The target is NPr, an HPr-related protein of the bacterial phosphotransferase system: MDKVCRKLIIRNKLGLHARAATKLAQLTQEFESDITVTQGEQCVNAASVMCLMLLASQQGKTVEVCAEGKDAQAALDAVSALFEDRFEEDE

The starting binder is a nanobody (VHH) of 117 residues: EVQLVESGGGLVQPGRSLTLSCAASGFISLINAMGWYRQAPGKQRELVAAINSVRTVYADSVKGRFTISRDNAKNSIYLQMNSLRPEDTALYYCAAYTRTYEDEEYWGQGTQVTVSS

Co-folded model of the target and the binder:
Amino acid sequence: MDKVCRKLIIRNKLGLHARAATKLAQLTQEFESDITVTQGEQCVNAASVMCLMLLASQQGKTVEVCAEGKDAQAALDAVSALFEDRFEEDE
Amino acid sequence: EVQLVESGGGLVQPGRSLTLSCAASGFISLINAMGWYRQAPGKQRELVAAINSVRTVYADSVKGRFTISRDNAKNSIYLQMNSLRPEDTALYYCAAYTRTYEDEEYWGQGTQVTVSS
Repeated sequence: MDKVCRKLIIRNKLGLHARAATKLAQLTQEFESDITVTQGEQCVNAASVMCLMLLASQQGKTVEVCAEGKDAQAALDAVSALFEDRFEEDE
Repeated sequence: EVQLVESGGGLVQPGRSLTLSCAASGFISLINAMGWYRQAPGKQRELVAAINSVRTVYADSVKGRFTISRDNAKNSIYLQMNSLRPEDTALYYCAAYTRTYEDEEYWGQGTQVTVSS
């Protein structure tokens, strides 16, 4: 299974707060691939709201999202779209 | 394997306080983060507070009222809940996240908090 990765920017004003982290964790459940988020030396499973929030990522920060599994590219594309849509927040 | 045991729930009046406790046992050296989730009837489980070696985080609805803390000697975390409101009524779960090849999240059985007159 190929691992695919992409650097993504936190675009929403509030950053990776509870609502945004929950949307990301819920999205990962639609895929079979394992999805991780890395910020600096911290690498966490994107399915865990607790761990995502503990990254304390903010608007403007870059994270690396990796997906590994049979639907890895589809998962990464979906996550990329969520980041580009500011986690469905107006700002 | 990690086991989590919550305690401290109960029935309290609005405005009162409670302290929840969660003791971890088993392969606790693998625990990277711990936290509290809650689930009210008919609602999805939501994160309340979490802690690791670096920081604490809180849901917006509880900021300023709830405080999470950790006692490493007892392998326990606590949730101090002040100024309780009826909307805080829920089953509160302790969770622990381990960082290995396969990230695992362990859950306790839950402790009921009911805030009612």

The site centres on a hydrophobic helical patch formed by target Val49, Met50, Cys51, Met53 and Leu54. The nanobody covers much of it with framework Tyr37 and Leu47 and with Ala50, Asn52, Arg55 and Val57 of CDR2. From CDR3, Tyr97 reaches target Cys51 and the strand residue Asn45, while Glu105 hydrogen-bonds to target Ser48 in a loop. Numbering is sequential along each chain, not by an antibody scheme, and all mutations are in the nanobody. Structures and outcomes are computed, not measured: each verdict on binding reflects how a predicted interface scores.

In the first round, Val54Arg + Glu102Arg scores above the starting design and becomes the current lead. Neither original residue has a steady contact with the target. Arg54 in CDR2 now lies against target Gln42 and hydrogen-bonds to it, as a long side chain rich in donors can, whereas Arg102 in CDR3 finds no stable partner. The new bond is a plausible source of the gain, but the mutations are not tested separately.

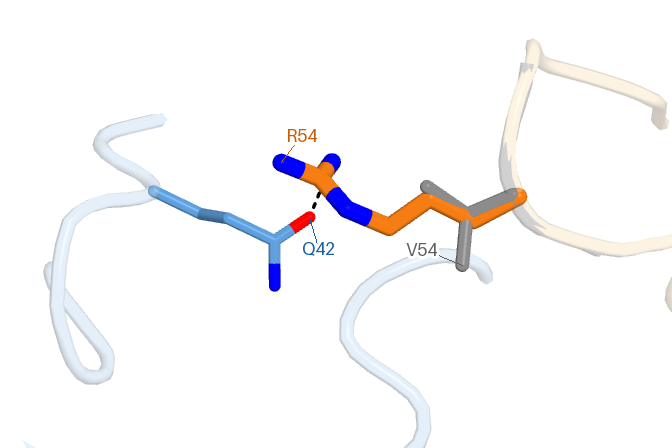
Val54Arg is shown near target Gln42, with the old side chain in gray, the new one in orange and the target in blue. Dashes in these pictures mark polar contacts in a single prediction; the text counts only contacts that most of the models share.

Tyr97Leu + Arg99Trp, both in CDR3, scores far below the current lead. Tyr97 hydrogen-bonds to the backbone of target Asn45 and rests against target Asn45, Ser48 and Cys51; leucine offers only nonpolar contact with target Met50 and Cys51. Trp99 forfeits the bond from Arg99 to the backbone of target Cys43. The loop thus loses polar links to the target strand, and either loss could contribute.

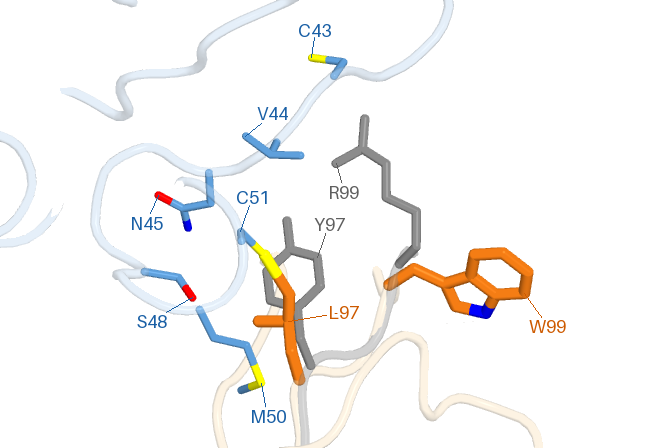
Tyr97Leu + Arg99Trp is shown with target Cys43, Asn45, Ser48, Met50 and Cys51.

Round three brings Asn52Phe + Arg55Lys, which scores far below the lead. In the lead, both positions contact target Leu54, and Arg55 also bonds to its backbone and touches target Ala56. The variant cannot be placed reliably on the target, so crowding by phenylalanine and the shorter reach of lysine remain conjectures.

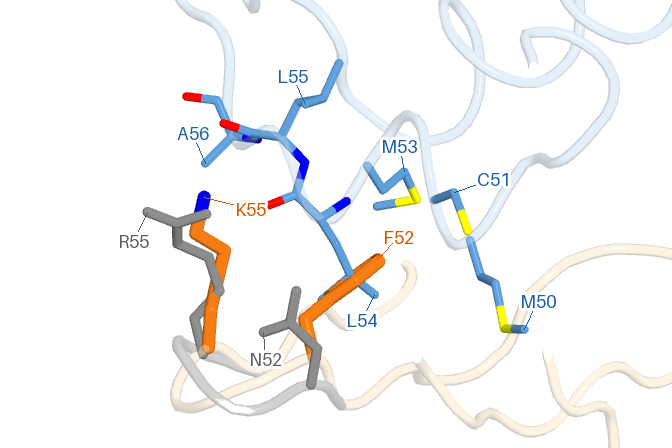
Asn52Phe + Arg55Lys is laid onto the earlier design's pose beside target Met53, Leu54 and Ala56.

With Asn52Ile + Tyr97Phe, the design scores far below the current lead, and its binding mode is uncertain. Isoleucine puts a branched hydrocarbon where a small amide meets target Leu54, and phenylalanine lacks the hydroxyl with which tyrosine can bond to target Asn45. The cost cannot be apportioned between them.

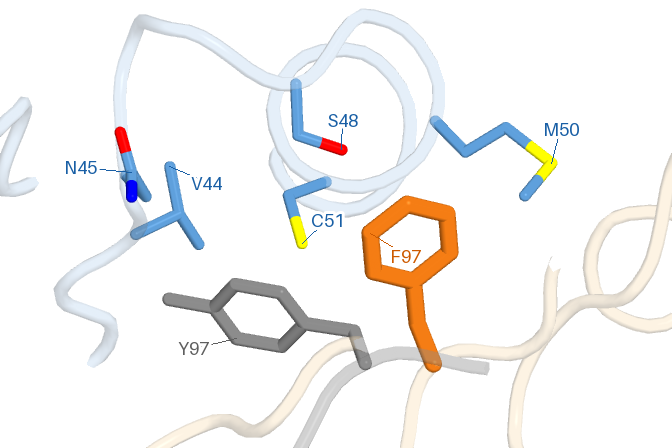
Tyr97Phe is shown among target Val44, Asn45, Ser48, Met50 and Cys51.

Asn52Met + Asp103His scores below the lead in round five. Met52 preserves the contact with target Leu54. In CDR3, where Asp103 only grazes target Asn45, His103 lies against target Cys43 and Asn45 and makes a backbone hydrogen bond to the latter. Tyr97 also gains contact with target Val44, but Arg54 no longer rests on target Gln42, and Arg99 loses its bond to target Cys43. These losses may outweigh the additions.

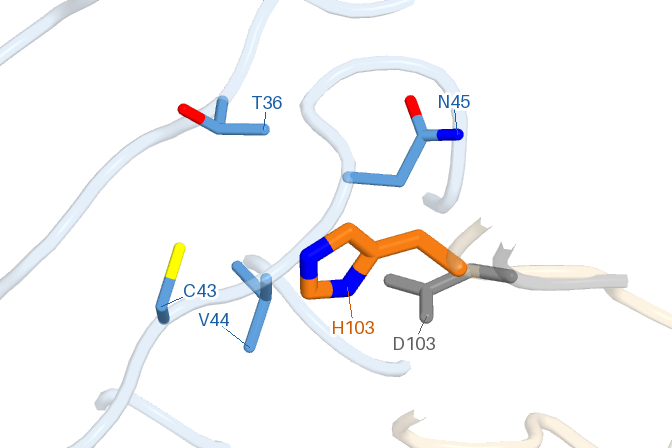
Asp103His is shown beside target Thr36, Cys43, Val44 and Asn45.

The next pair, Met34Trp + Tyr97Ile, scores about level with the current lead, which is retained. Position 34 in CDR1 remains at the fringe of target Met50. Ile97 contacts target Met50 and Cys51 without bonding to target Asn45, and Glu105 loses its bond to target Ser48. The contacts do not explain why this is tolerated. Trp34 may compensate, or the fall in round two may owe more to losing Arg99 than Tyr97.

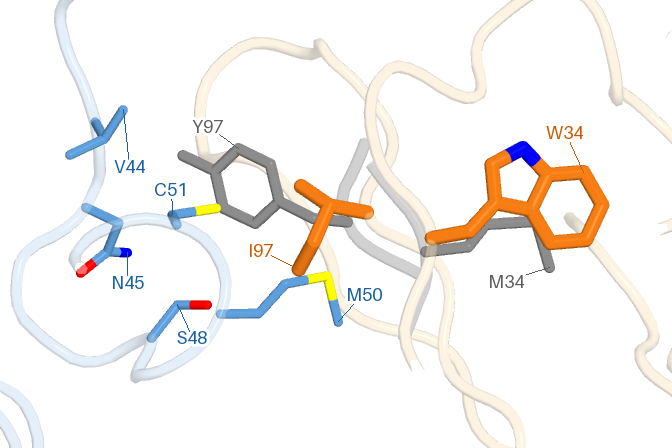
Met34Trp + Tyr97Ile is shown with target Asn45, Ser48, Met50 and Cys51.

In round seven, Thr98Val + Glu105Asp scores above the lead, and both CDR3 mutations are carried forward. Position 98 has no steady target contact before or after. Asp105 keeps the hydrogen bond to target Ser48 and now sits against that serine instead of target Met50, while Asp103 gains a backbone hydrogen bond to target Asn45. A shorter acid may fit this polar edge more closely, although valine could also help by shaping the loop.

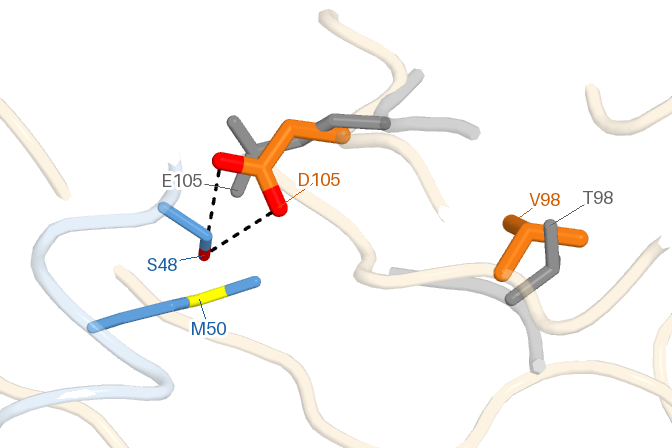
Thr98Val + Glu105Asp is shown with target Ser48 and Met50.

Ala50Phe + Arg55Val scores far below the new lead. Ala50 ordinarily nestles against target Met50 and Leu54, where a phenyl ring may not fit, and a valine side chain cannot reproduce the bond from Arg55 to the backbone of target Leu54. Both explanations are tentative, since the variant yields no dependable complex.

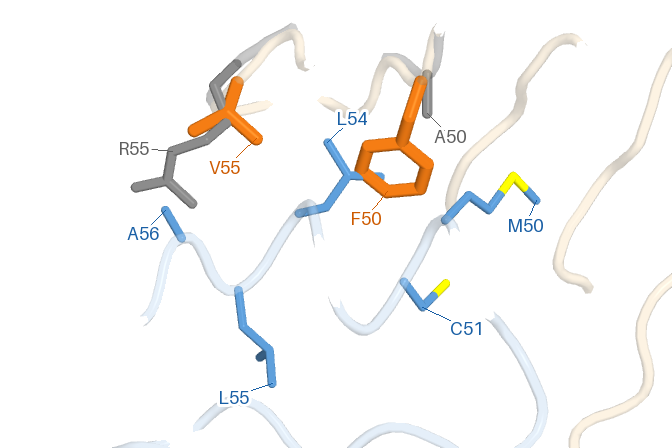
Ala50Phe + Arg55Val is superimposed on the earlier design's pose near target Met50, Leu54 and Ala56.

The CDR1 pair Ala33Leu + Met34Tyr scores far below the current lead. Ala33 lightly brushes target Met50, Cys51 and Leu54, and Met34 has similarly marginal contact with target Met50. The prediction leaves the variant's position unresolved, but light contact need not mean that there is room for a larger residue.

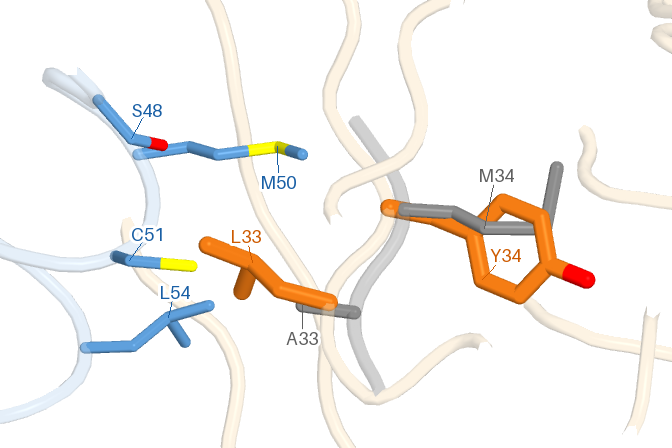
Ala33Leu + Met34Tyr is laid onto the earlier design's pose with target Met50, Cys51 and Leu54.

Round ten tests Gly35Val + Tyr97Phe, and the result scores far below the lead. Valine adds bulk where Gly35 of CDR1 just reaches target Met50, while phenylalanine removes the hydroxyl from the residue that bonds to target Asn45. Without a trustworthy model of the complex, crowding cannot be distinguished from lost hydrogen bonding.

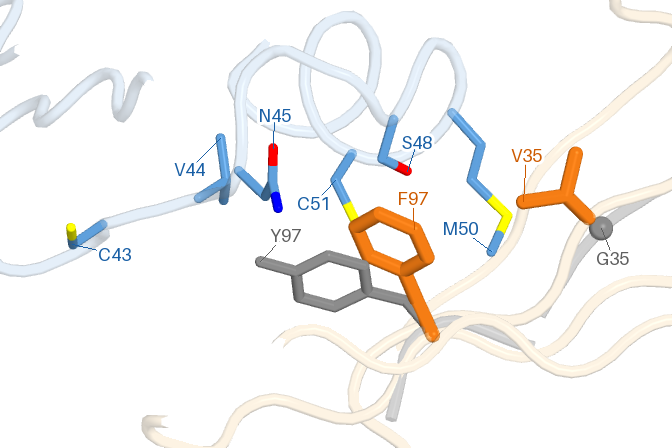
Gly35Val + Tyr97Phe is overlaid on the earlier design's pose beside target Asn45, Ser48, Met50 and Cys51.

The variant carrying Ala33Phe + Arg102Tyr scores far below the current lead and has no well-defined placement. In the lead, Ala33 skims the target helix and Arg102 makes faint contact with target Asp34. As in round nine, a larger residue at position 33 may obstruct the approach, though removing a positive charge near an acid could also matter.

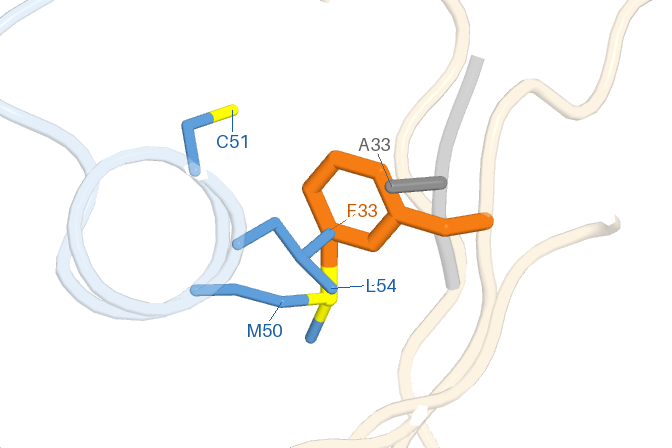
Ala33Phe is shown with target Met50, Cys51 and Leu54.

In CDR2, Val57Met + Tyr58Met scores below the lead. Met57 covers target Met53 and Leu54 as valine does, and position 58 stays at the margin of target Met53. The unchanged contacts offer no explanation, though flexible methionines may cost more to order at an interface.

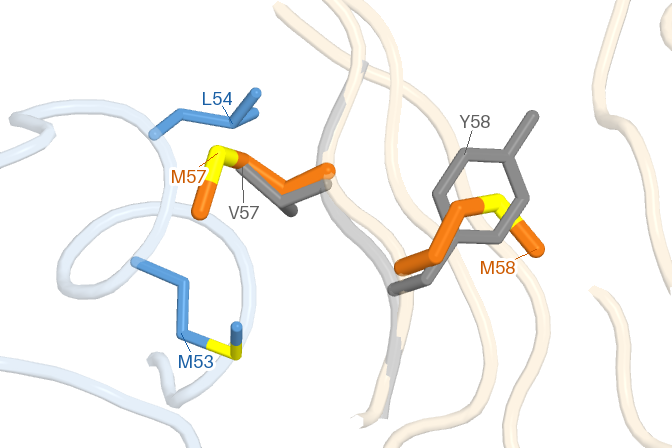
Val57Met + Tyr58Met is shown beside target Met53 and Leu54.

Asn52Tyr + Arg102Tyr scores far below the current lead in round thirteen. Aromatic rings replace the amide against target Leu54 and the charge near target Asp34, and no reliable arrangement emerges. Phenylalanine, isoleucine, methionine and tyrosine at position 52 all occur in lower-scoring designs, suggesting a preference for compact, polar asparagine, although each comes with another mutation.

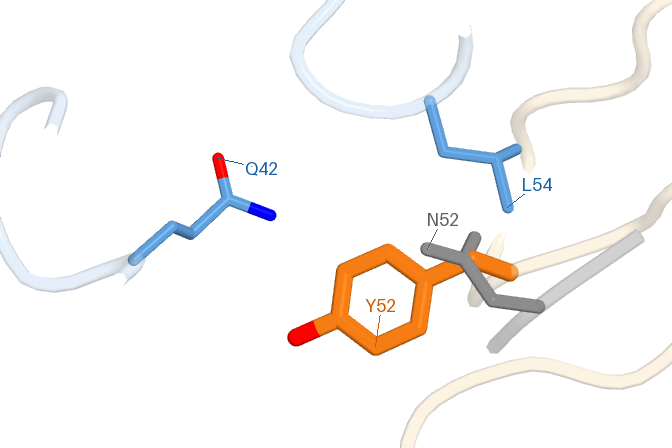
Asn52Tyr is shown with target Gln42 and Leu54.

When Met34Val + Arg102Asp is introduced, the design scores far below the lead. Val34 still grazes target Met50, but Asp102 loses the slight contact with target Asp34, possibly through charge repulsion. Elsewhere, Tyr37 no longer lies against target Met50, and Tyr97 and Arg99 lose their bonds to the backbone of target Asn45 and Cys43. Peripheral mutations thus appear able to unsettle the central interface.

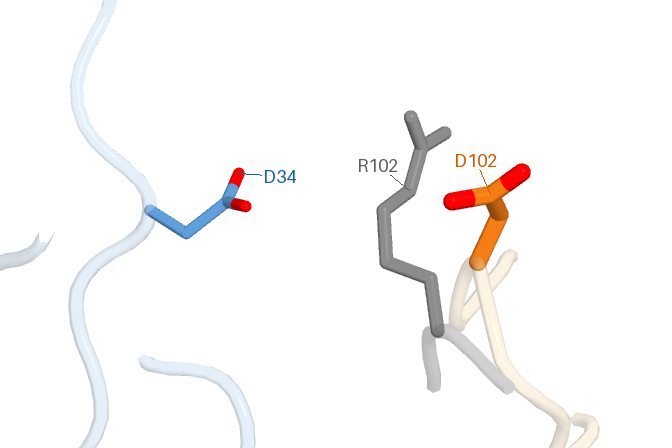
Arg102Asp is shown with target Asp34.

Round fifteen introduces Asn32Glu + Asp103Ser, which scores above the current lead and replaces it. Position 32 in CDR1 has no steady target partner in either form, and Ser103 keeps the backbone hydrogen bond that aspartate makes to target Asn45. Such a bond needs no particular side chain, which may explain why serine is accepted, but these contacts do not account for the gain.

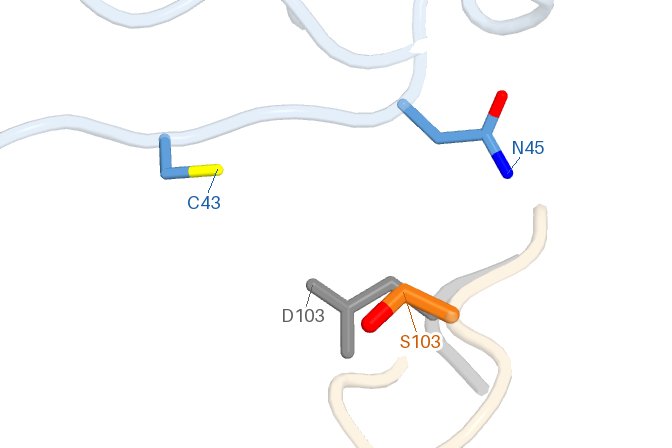
Asp103Ser is shown beside target Cys43 and Asn45.

Ile51Tyr + Ala95Ile scores far below this lead. Position 51 in CDR2 remains only lightly in contact with target Leu54, and Ile95 in CDR3 meets target Met50 as alanine does, but Leu47 loses contact with target Val49. Added bulk at either position may shift the helix away from the framework.

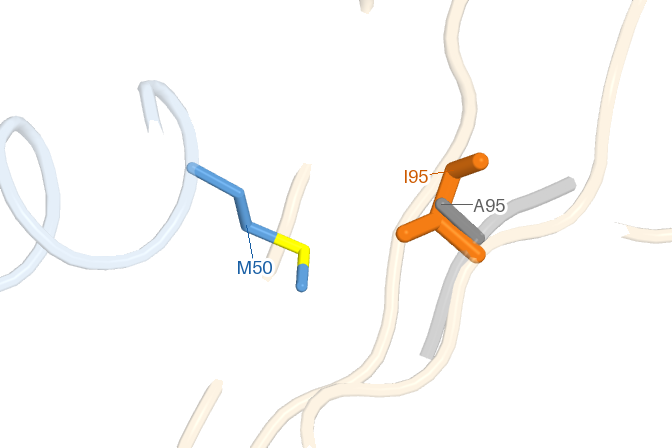
Ala95Ile is shown with target Met50.

With Arg55Ser + Tyr97Lys, the nanobody scores far below the current lead. Ser55 hardly reaches target Leu54, giving up the backbone bond and the contact with target Ala56. Whereas Tyr97 spans target Val44, Asn45, Ser48 and Cys51, lysine retains only the cysteine contact. Ala95 also parts from target Met50, and Arg99 and Ser103 lose their bonds to the target strand, suggesting that both ends of the interface loosen.

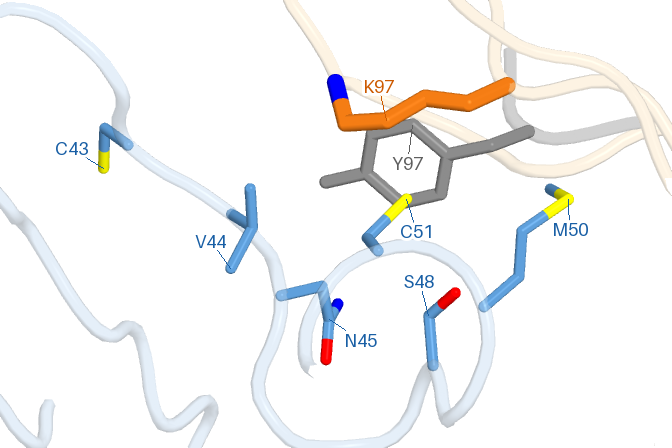
Tyr97Lys is shown among target Cys43, Val44, Asn45, Ser48, Met50 and Cys51.

The best design overall is the lead from round fifteen, carrying Asn32Glu + Val54Arg + Thr98Val + Glu102Arg + Asp103Ser + Glu105Asp. It scores far above the starting design, and its interface is predicted with confidence. Its sequence is: EVQLVESGGGLVQPGRSLTLSCAASGFISLIEAMGWYRQAPGKQRELVAAINSRRTVYADSVKGRFTISRDNAKNSIYLQMNSLRPEDTALYYCAAYVRTYRSEDYWGQGTQVTVSS

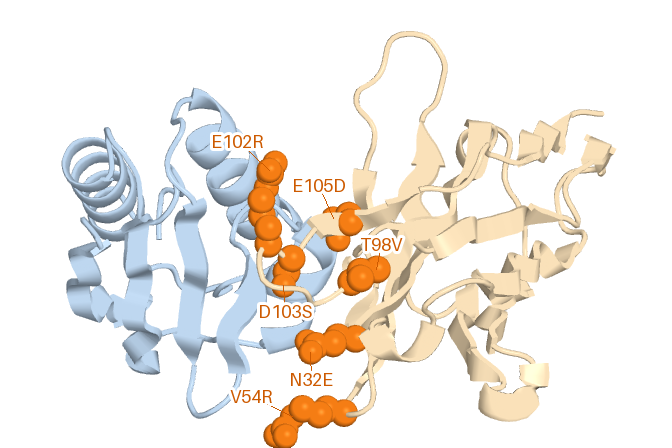
The whole final complex is shown with the target in pale blue, the binder in pale orange and the side chains that differ from the start as orange spheres.

Against NPr, the predictions favor a close-fitting surface over the hydrophobic helix, bordered by hydrogen bonds. Binder Tyr37, Leu47, Ala50, Asn52, Val57 and Ala95 carry the contact with target Val49, Met50, Met53 and Leu54. The favored pattern is small side chains at binder positions 33, 35, 50 and 95, asparagine at 52 and compact valine at 57; Tyr37 and Leu47 are never varied. Around this centre, the models favor Arg55 bonding to the backbone of target Leu54, a short acid at 105 facing target Ser48, and Tyr97, Arg99 and the backbone of Ser103 engaging the target strand at Cys43 and Asn45. Isoleucine is tolerated at 97 alongside Trp34. Arginines at 54 and 102 belong to a favorable pair, though neither is among the final design's main contacts.

Because the mutations come in pairs, these preferences for single positions remain inferences. For predicted binding, the changes to avoid are added bulk at the small positions facing the helix, possibly an acid near target Asp34, and mutations that break the hydrogen bonds from Arg55 and Arg99 to the target backbone.